Engineer: The target is a DUF3558 domain-containing protein from Myxococcia: MRRWSLCLAVLAGCSADTPAPLQPLDCVPAQPGELLQRGGAYYRCVDAQLIDGVGCGPEGYPLGYGAKYADRFALEIHPVLSEAGQRFLEDTGACLQQRMAAWITSGSSCGEVWTQAFEDHPGCYLDSGFCALELGDTLIISAAVDPEDHQLPEQQAQLEVIAAGCLDP

The starting nanobody, numbered sequentially, is: QVQLVESGGGLVQAGGSLRLSCAASGYTSSIYATGWYRQAPGKERELVAGIYRNKPVTYYADSVKGRFTISRDNAKNTVYLQMNSLKPEDTAVYYCAALLLGYILPLYWGQGTQVTVSS

Structure prediction before any mutation:
Amino acid sequence: MRRWSLCLAVLAGCSADTPAPLQPLDCVPAQPGELLQRGGAYYRCVDAQLIDGVGCGPEGYPLGYGAKYADRFALEIHPVLSEAGQRFLEDTGACLQQRMAAWITSGSSCGEVWTQAFEDHPGCYLDSGFCALELGDTLIISAAVDPEDHQLPEQQAQLEVIAAGCLDP
Amino acid sequence: QVQLVESGGGLVQAGGSLRLSCAASGYTSSIYATGWYRQAPGKERELVAGIYRNKPVTYYADSVKGRFTISRDNAKNTVYLQMNSLKPEDTAVYYCAALLLGYILPLYWGQGTQVTVSS
Repeated sequence: MRRWSLCLAVLAGCSADTPAPLQPLDCVPAQPGELLQRGGAYYRCVDAQLIDGVGCGPEGYPLGYGAKYADRFALEIHPVLSEAGQRFLEDTGACLQQRMAAWITSGSSCGEVWTQAFEDHPGCYLDSGFCALELGDTLIISAAVDPEDHQLPEQQAQLEVIAAGCLDP
Repeated sequence: QVQLVESGGGLVQAGGSLRLSCAASGYTSSIYATGWYRQAPGKERELVAGIYRNKPVTYYADSVKGRFTISRDNAKNTVYLQMNSLKPEDTAVYYCAALLLGYILPLYWGQGTQVTVSS
């Protein structure tokens, strides 16, 4: 981060009037092969670095959705899926984390994280082969999501995009 | 929206049979698949059997293969679970859930029906 070119124009008021540069978070998103052992670790790292270390808390996306389901899928769901279902969870989990890492910064608000994280879901699901899942895997994965989370308006809109993608791949 | 009502649970001796019914109402033409799940006290809920609404494809958990049969009557908007050769391990609350056509993650759940298998 170099600010010397910006300060040339406004020497006396540069630091007082110039917002701090946005910084990437110091969190490494998982690769597919890492998800089983790492679970929600990426999301816990993210939450610890948002809002000057306060985080978005247990009701925010990183802890309340991302880490919750990354842990649950790694510990409880992955072992009971077919090999294809296991690959889907690994690829989707990595995709979601890697997309978040590409846009999240030290200046991200909890509302922005919530909105953008859910906007990444349909693309990651479709790219990871959701439409080709076997019936058992589909029903096991769907049942792992808490009923309260099925009711979220953002979740409903994202599910409609997934359904359209499966019909017209 | 879809509403589901389970019925047919009860107390039965080991080796006996029960037939569970899952009656759907509301926007039933949007149902993509129906699953039967069960939850025993202190255990996590598990998928037992599943069926597509419009395909002859079913799923069974290994623990019930050969003993349970899932079927459907689309004219009645009802899915059945025939449970034969029941064991005490089958004791649980049985839930049906419907996955809607075009809605891959959202399940609509029934209230559950108790099945108790005595030794």

Analyst: All structures and binding effects discussed here are predicted rather than measured.

Engineer: What does Y103T+I104P do in the binder's CDR3?

Analyst: The pair is predicted to be beneficial and becomes the reference. Y103 lies against target E160, whereas the smaller threonine meets target H121, P122 and Y125. I104 has no stable partner, but proline reaches target Y65 and may also stiffen the loop. Neither swap can be credited alone.

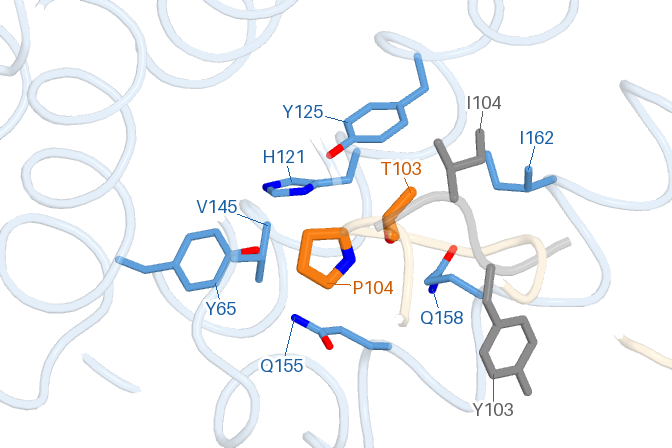
Y103T+I104P near target Y65, H121 and Y125, with the old binder overlaid on the new pose, old side chains gray, new ones orange and target residues blue. Only one of the repeated predictions is pictured each time, with dashes for its possible hydrogen bonds; some don't hold up in repeat predictions, and the text doesn't count them.

Engineer: And P106I, further along that loop?

Analyst: Computed binding goes up, so the swap is kept. Both residues touch target H150 and L159. Nearby, binder P104 gains target L159 and A163, and binder L105 picks up L159, while binder L101 leaves A163 and backbone hydrogen bonds to H150 disappear. Removing this proline may let the loop settle into better hydrophobic packing.

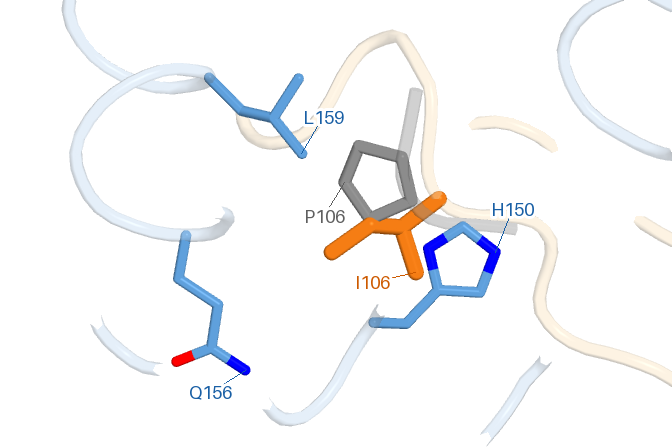
P106I beside target H150, Q156 and L159.

Engineer: What about Y52F+I106V, which also involves CDR2?

Analyst: It is inferior by the score, and the reference stands. Either ring at 52 rests on target L135. Valine keeps target H150 but trades L159 for Q155. The binder shifts, its Y32 and L101 gaining contacts while its P104 loses target F130 and L159, which may be the costly part.

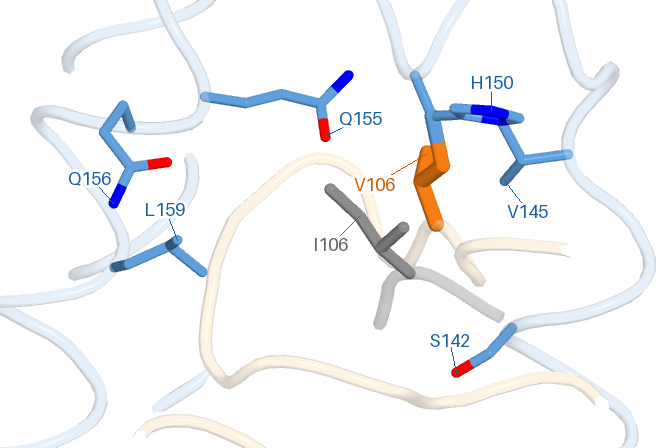
I106V with target H150, Q155 and L159.

Engineer: How does G50N+L107Y fare?

Analyst: The calculation strongly disfavors it. In the reference, CDR2's G50 grazes target L135 and L139, and CDR3's L107 sits against target S142 and A143. Both swaps add bulk, so crowding is plausible, but there is no reliable placement of the variant to show it.

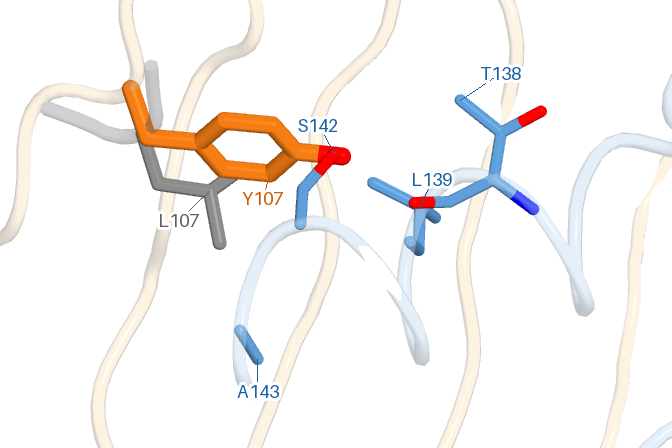
L107Y overlaid on the reference pose, near target L139, S142 and A143.

Engineer: And Y52W+L107N?

Analyst: The modelled interface deteriorates, so neither is kept. Tryptophan retains the tyrosine's contact with target L135. Asparagine gives up the leucine's packing against target S142 and A143 and only brushes H150. That loss could explain the result, though the larger ring may contribute.

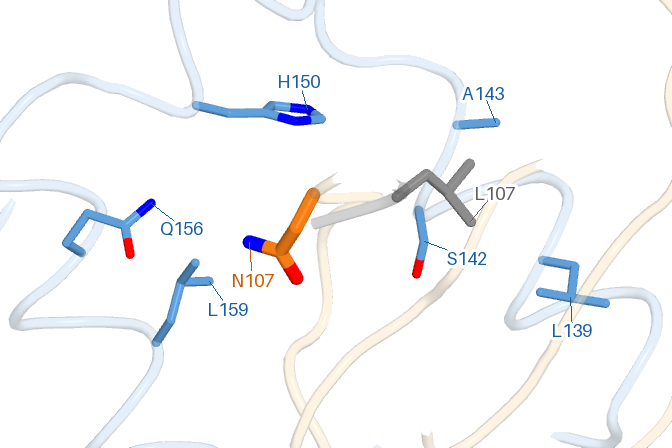
L107N with target S142, A143 and H150.

Engineer: What happens with I106K+L107G?

Analyst: Computed binding goes down sharply. The pose moves, and neither new residue holds a lasting contact, where the old pair covers target H150, L159, S142 and A143. Binder L99 gains target S142, but binder P104 and L105 lose target A163 and F130, respectively. Adding charge and flexibility together may unsettle this hydrophobic loop.

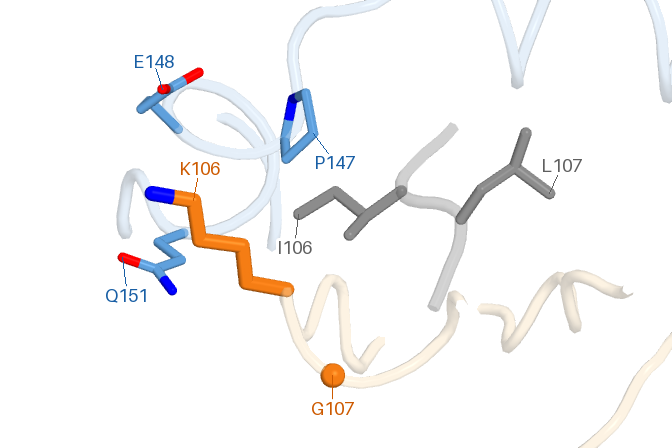
I106K+L107G near target P147, E148 and Q151, with the old binder overlaid on the new pose.

Engineer: How about Y32N+I106A?

Analyst: The calculation favors it, making it the new reference. CDR1's Y32 only skims target T138, and asparagine has no consistent partner. Alanine touches target H150 and L159 more lightly than isoleucine does, while binder T103 gains L159. These contacts don't clearly explain the improvement, but a large side chain at 106 appears unnecessary.

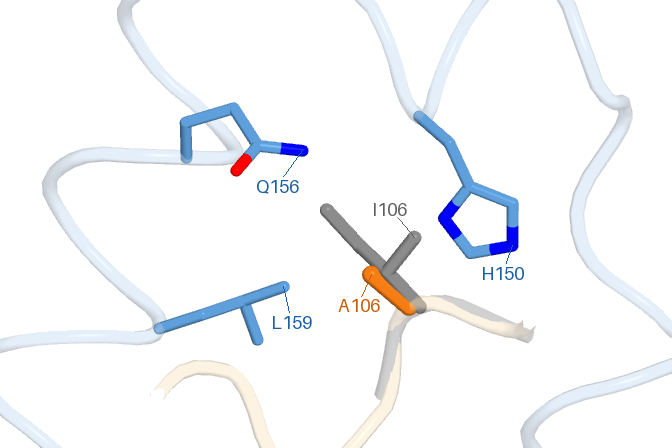
I106A beside target H150, Q156 and L159.

Engineer: What does L99Y+L105F do in CDR3?

Analyst: It is predicted to be deleterious and is dropped. Binder position 99 moves from target L139 to T138. Binder L105 nestles among target Y125, F130, S142 and L159; phenylalanine keeps F130 and S142 but exchanges the others for F88, L133 and I141. The rings may fit less well than the leucines, though this trial cannot separate their effects.

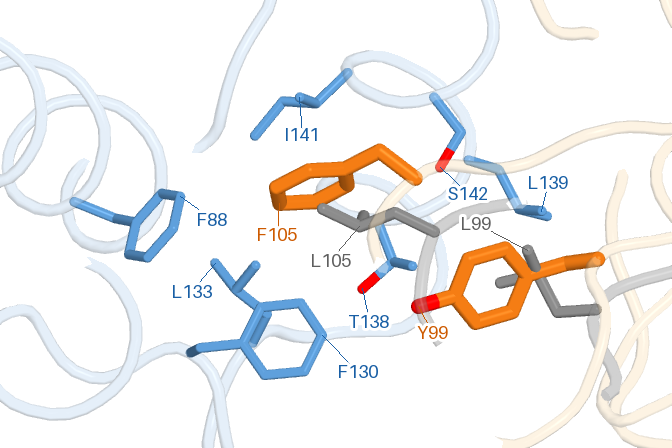
L99Y+L105F among target F88, F130, T138 and L139.

Engineer: And L105E by itself?

Analyst: It is far inferior by the score. Glutamate hydrogen-bonds to target H121, Y125 and Q155, with a backbone bond to H150 as well. However, the leucine's contacts with target F130, S142 and L159 vanish, and binder P104 loses target L159 and A163. The polar bonds apparently cannot repay the lost packing and the cost of taking a charge out of water.

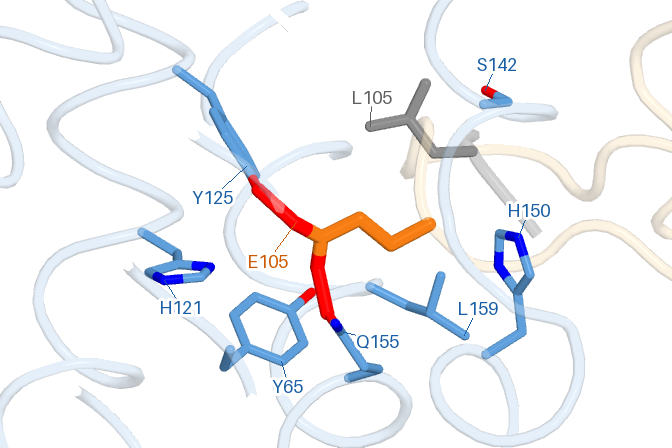
L105E with target H121, Y125, H150 and Q155.

Engineer: What comes of G35D+L105V?

Analyst: The modelled interface deteriorates severely. In the reference, CDR1's G35 lightly touches target L139, and binder L105 occupies its largely hydrophobic site. The variant has no trustworthy pose, so its contacts are unknown. A charge beside L139 or valine's shorter reach could be responsible.

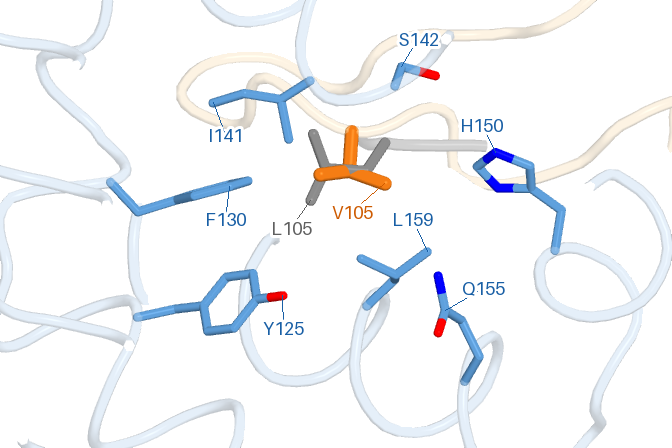
L105V with target Y125, F130 and L159.

Engineer: What about G50L alone?

Analyst: It is predicted to be strongly deleterious. Glycine sits just within reach of target L135 and L139, which might seem to invite a hydrophobic side chain, yet with leucine the binder cannot be placed reliably. There may be no room, or CDR2 may need glycine's backbone freedom.

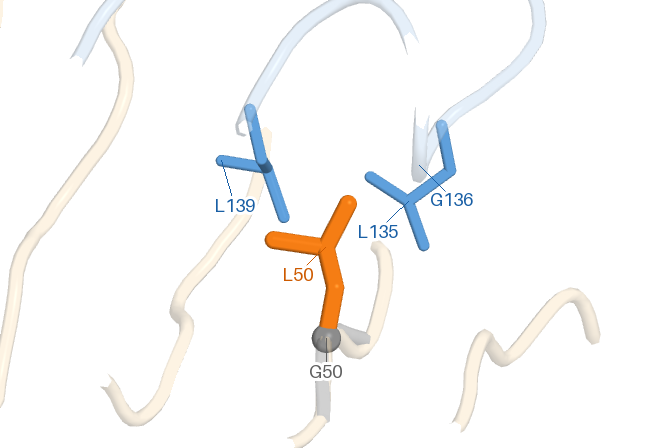
G50L overlaid on the reference pose, beside target L135, G136 and L139.

Engineer: How does L105F+L107T compare with the reference?

Analyst: Computed binding falls a long way. Phenylalanine keeps target Y125 but meets I141 and V145 in place of F130, S142 and L159. At binder 107, a backbone hydrogen bond to target H150 replaces packing against S142 and A143, and binder P104 loses target A163. Both trials containing L105F lose ground, though neither isolates it.

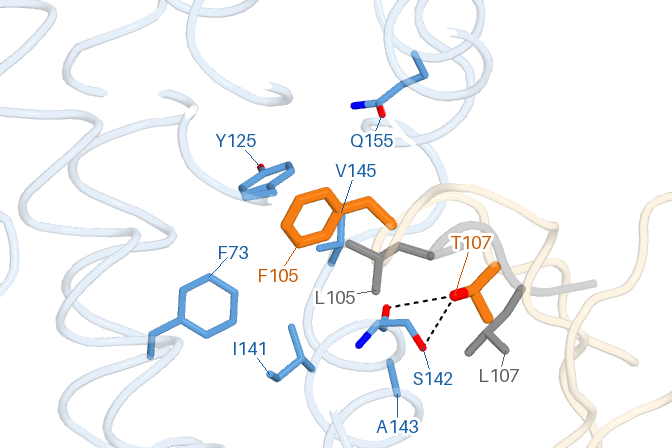
L105F+L107T among target Y125, I141, S142, A143 and V145.

Engineer: And G50Y?

Analyst: It is heavily disfavored by the calculation. No dependable pose emerges to show what replaces glycine's slight contact with target L135 and L139. As with leucine, lack of space is a reasonable inference.

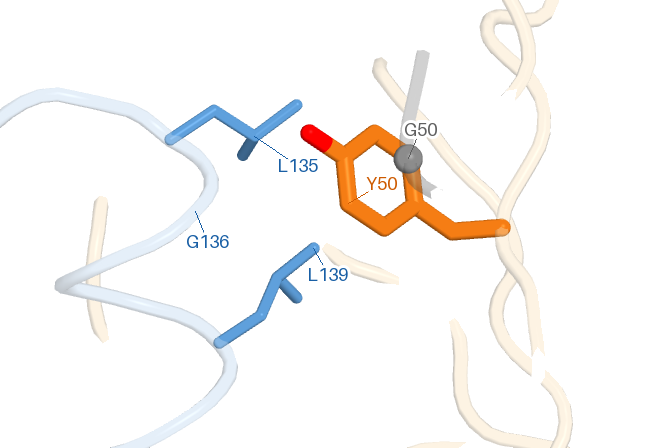
G50Y beside target L135, G136 and L139.

Engineer: What does L107P do?

Analyst: It is predicted to be neutral, so the reference keeps leucine. Proline holds on to target S142 and exchanges A143 for H150. A different nonpolar residue that still packs here seems acceptable.

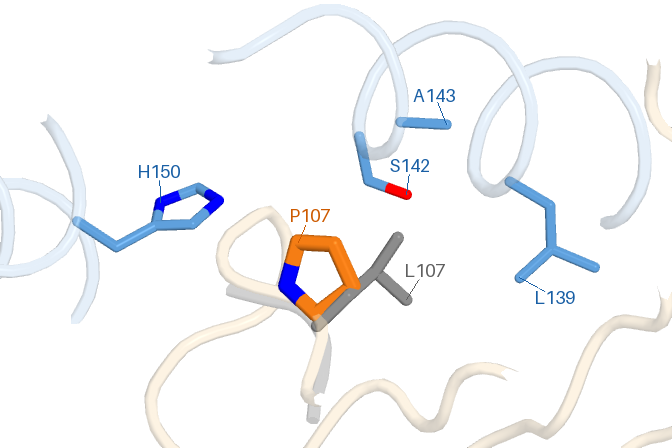
L107P with target S142, A143 and H150.

Engineer: And G50I+T103M?

Analyst: That pair is markedly inferior by the score. In the reference, G50 borders target L135 and L139, and T103 leans on target L159, but the variant's placement is too uncertain to read new contacts. The result fits the other swaps at 50, leaving methionine's effect unknown.

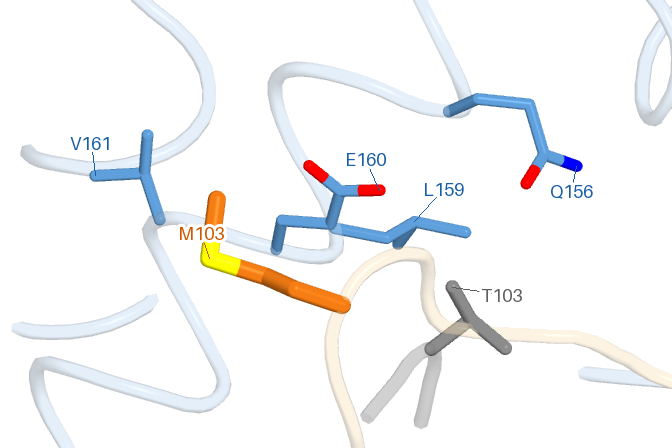
T103M overlaid on the reference pose, near target Q156, L159 and E160.

Engineer: Which design is best overall?

Analyst: The one carrying Y32N+Y103T+I104P+P106A. It is far superior to the start by the score, and its interface is confidently predicted. Its sequence is: QVQLVESGGGLVQAGGSLRLSCAASGYTSSINATGWYRQAPGKERELVAGIYRNKPVTYYADSVKGRFTISRDNAKNTVYLQMNSLKPEDTAVYYCAALLLGTPLALYWGQGTQVTVSS

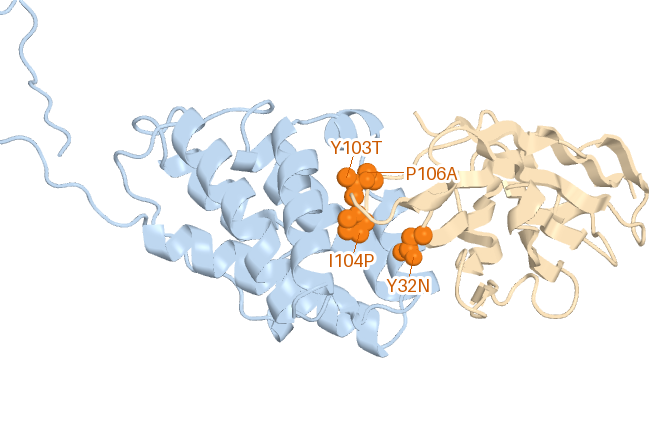
The final complex, with the target pale blue, the binder pale orange and side chains that differ from the start as orange spheres.

Engineer: So what does this target want from a binder?

Analyst: The predictions favor compact, mostly nonpolar CDR3 side chains against the target's helices. Binder P104 covers target F130, L159, I162 and A163, binder T103 adds to the packing at L159, and binder L105 fits among target Y125, F130, S142 and L159. Alanine suffices at binder 106, at least alongside N32, and leucine or proline serves at 107, against target S142.

Unchanged residues carry the rest. The binder's aromatic Y37, Y52, Y59 and W109 and aliphatic L47 and L99 cover the target stretch from L135 to A143, with Y37 hydrogen-bonding to the backbone of target L139. Binder E44 remains near the like charge of target E76, and no trial tests a replacement.

The predictions favor keeping glycine at binder 50 and leucine at 105; bulk at the first and glutamate at the second are the clearest things to avoid. Phenylalanine at 105 and polar residues at 107 also look unfavorable, though that evidence comes only from paired swaps.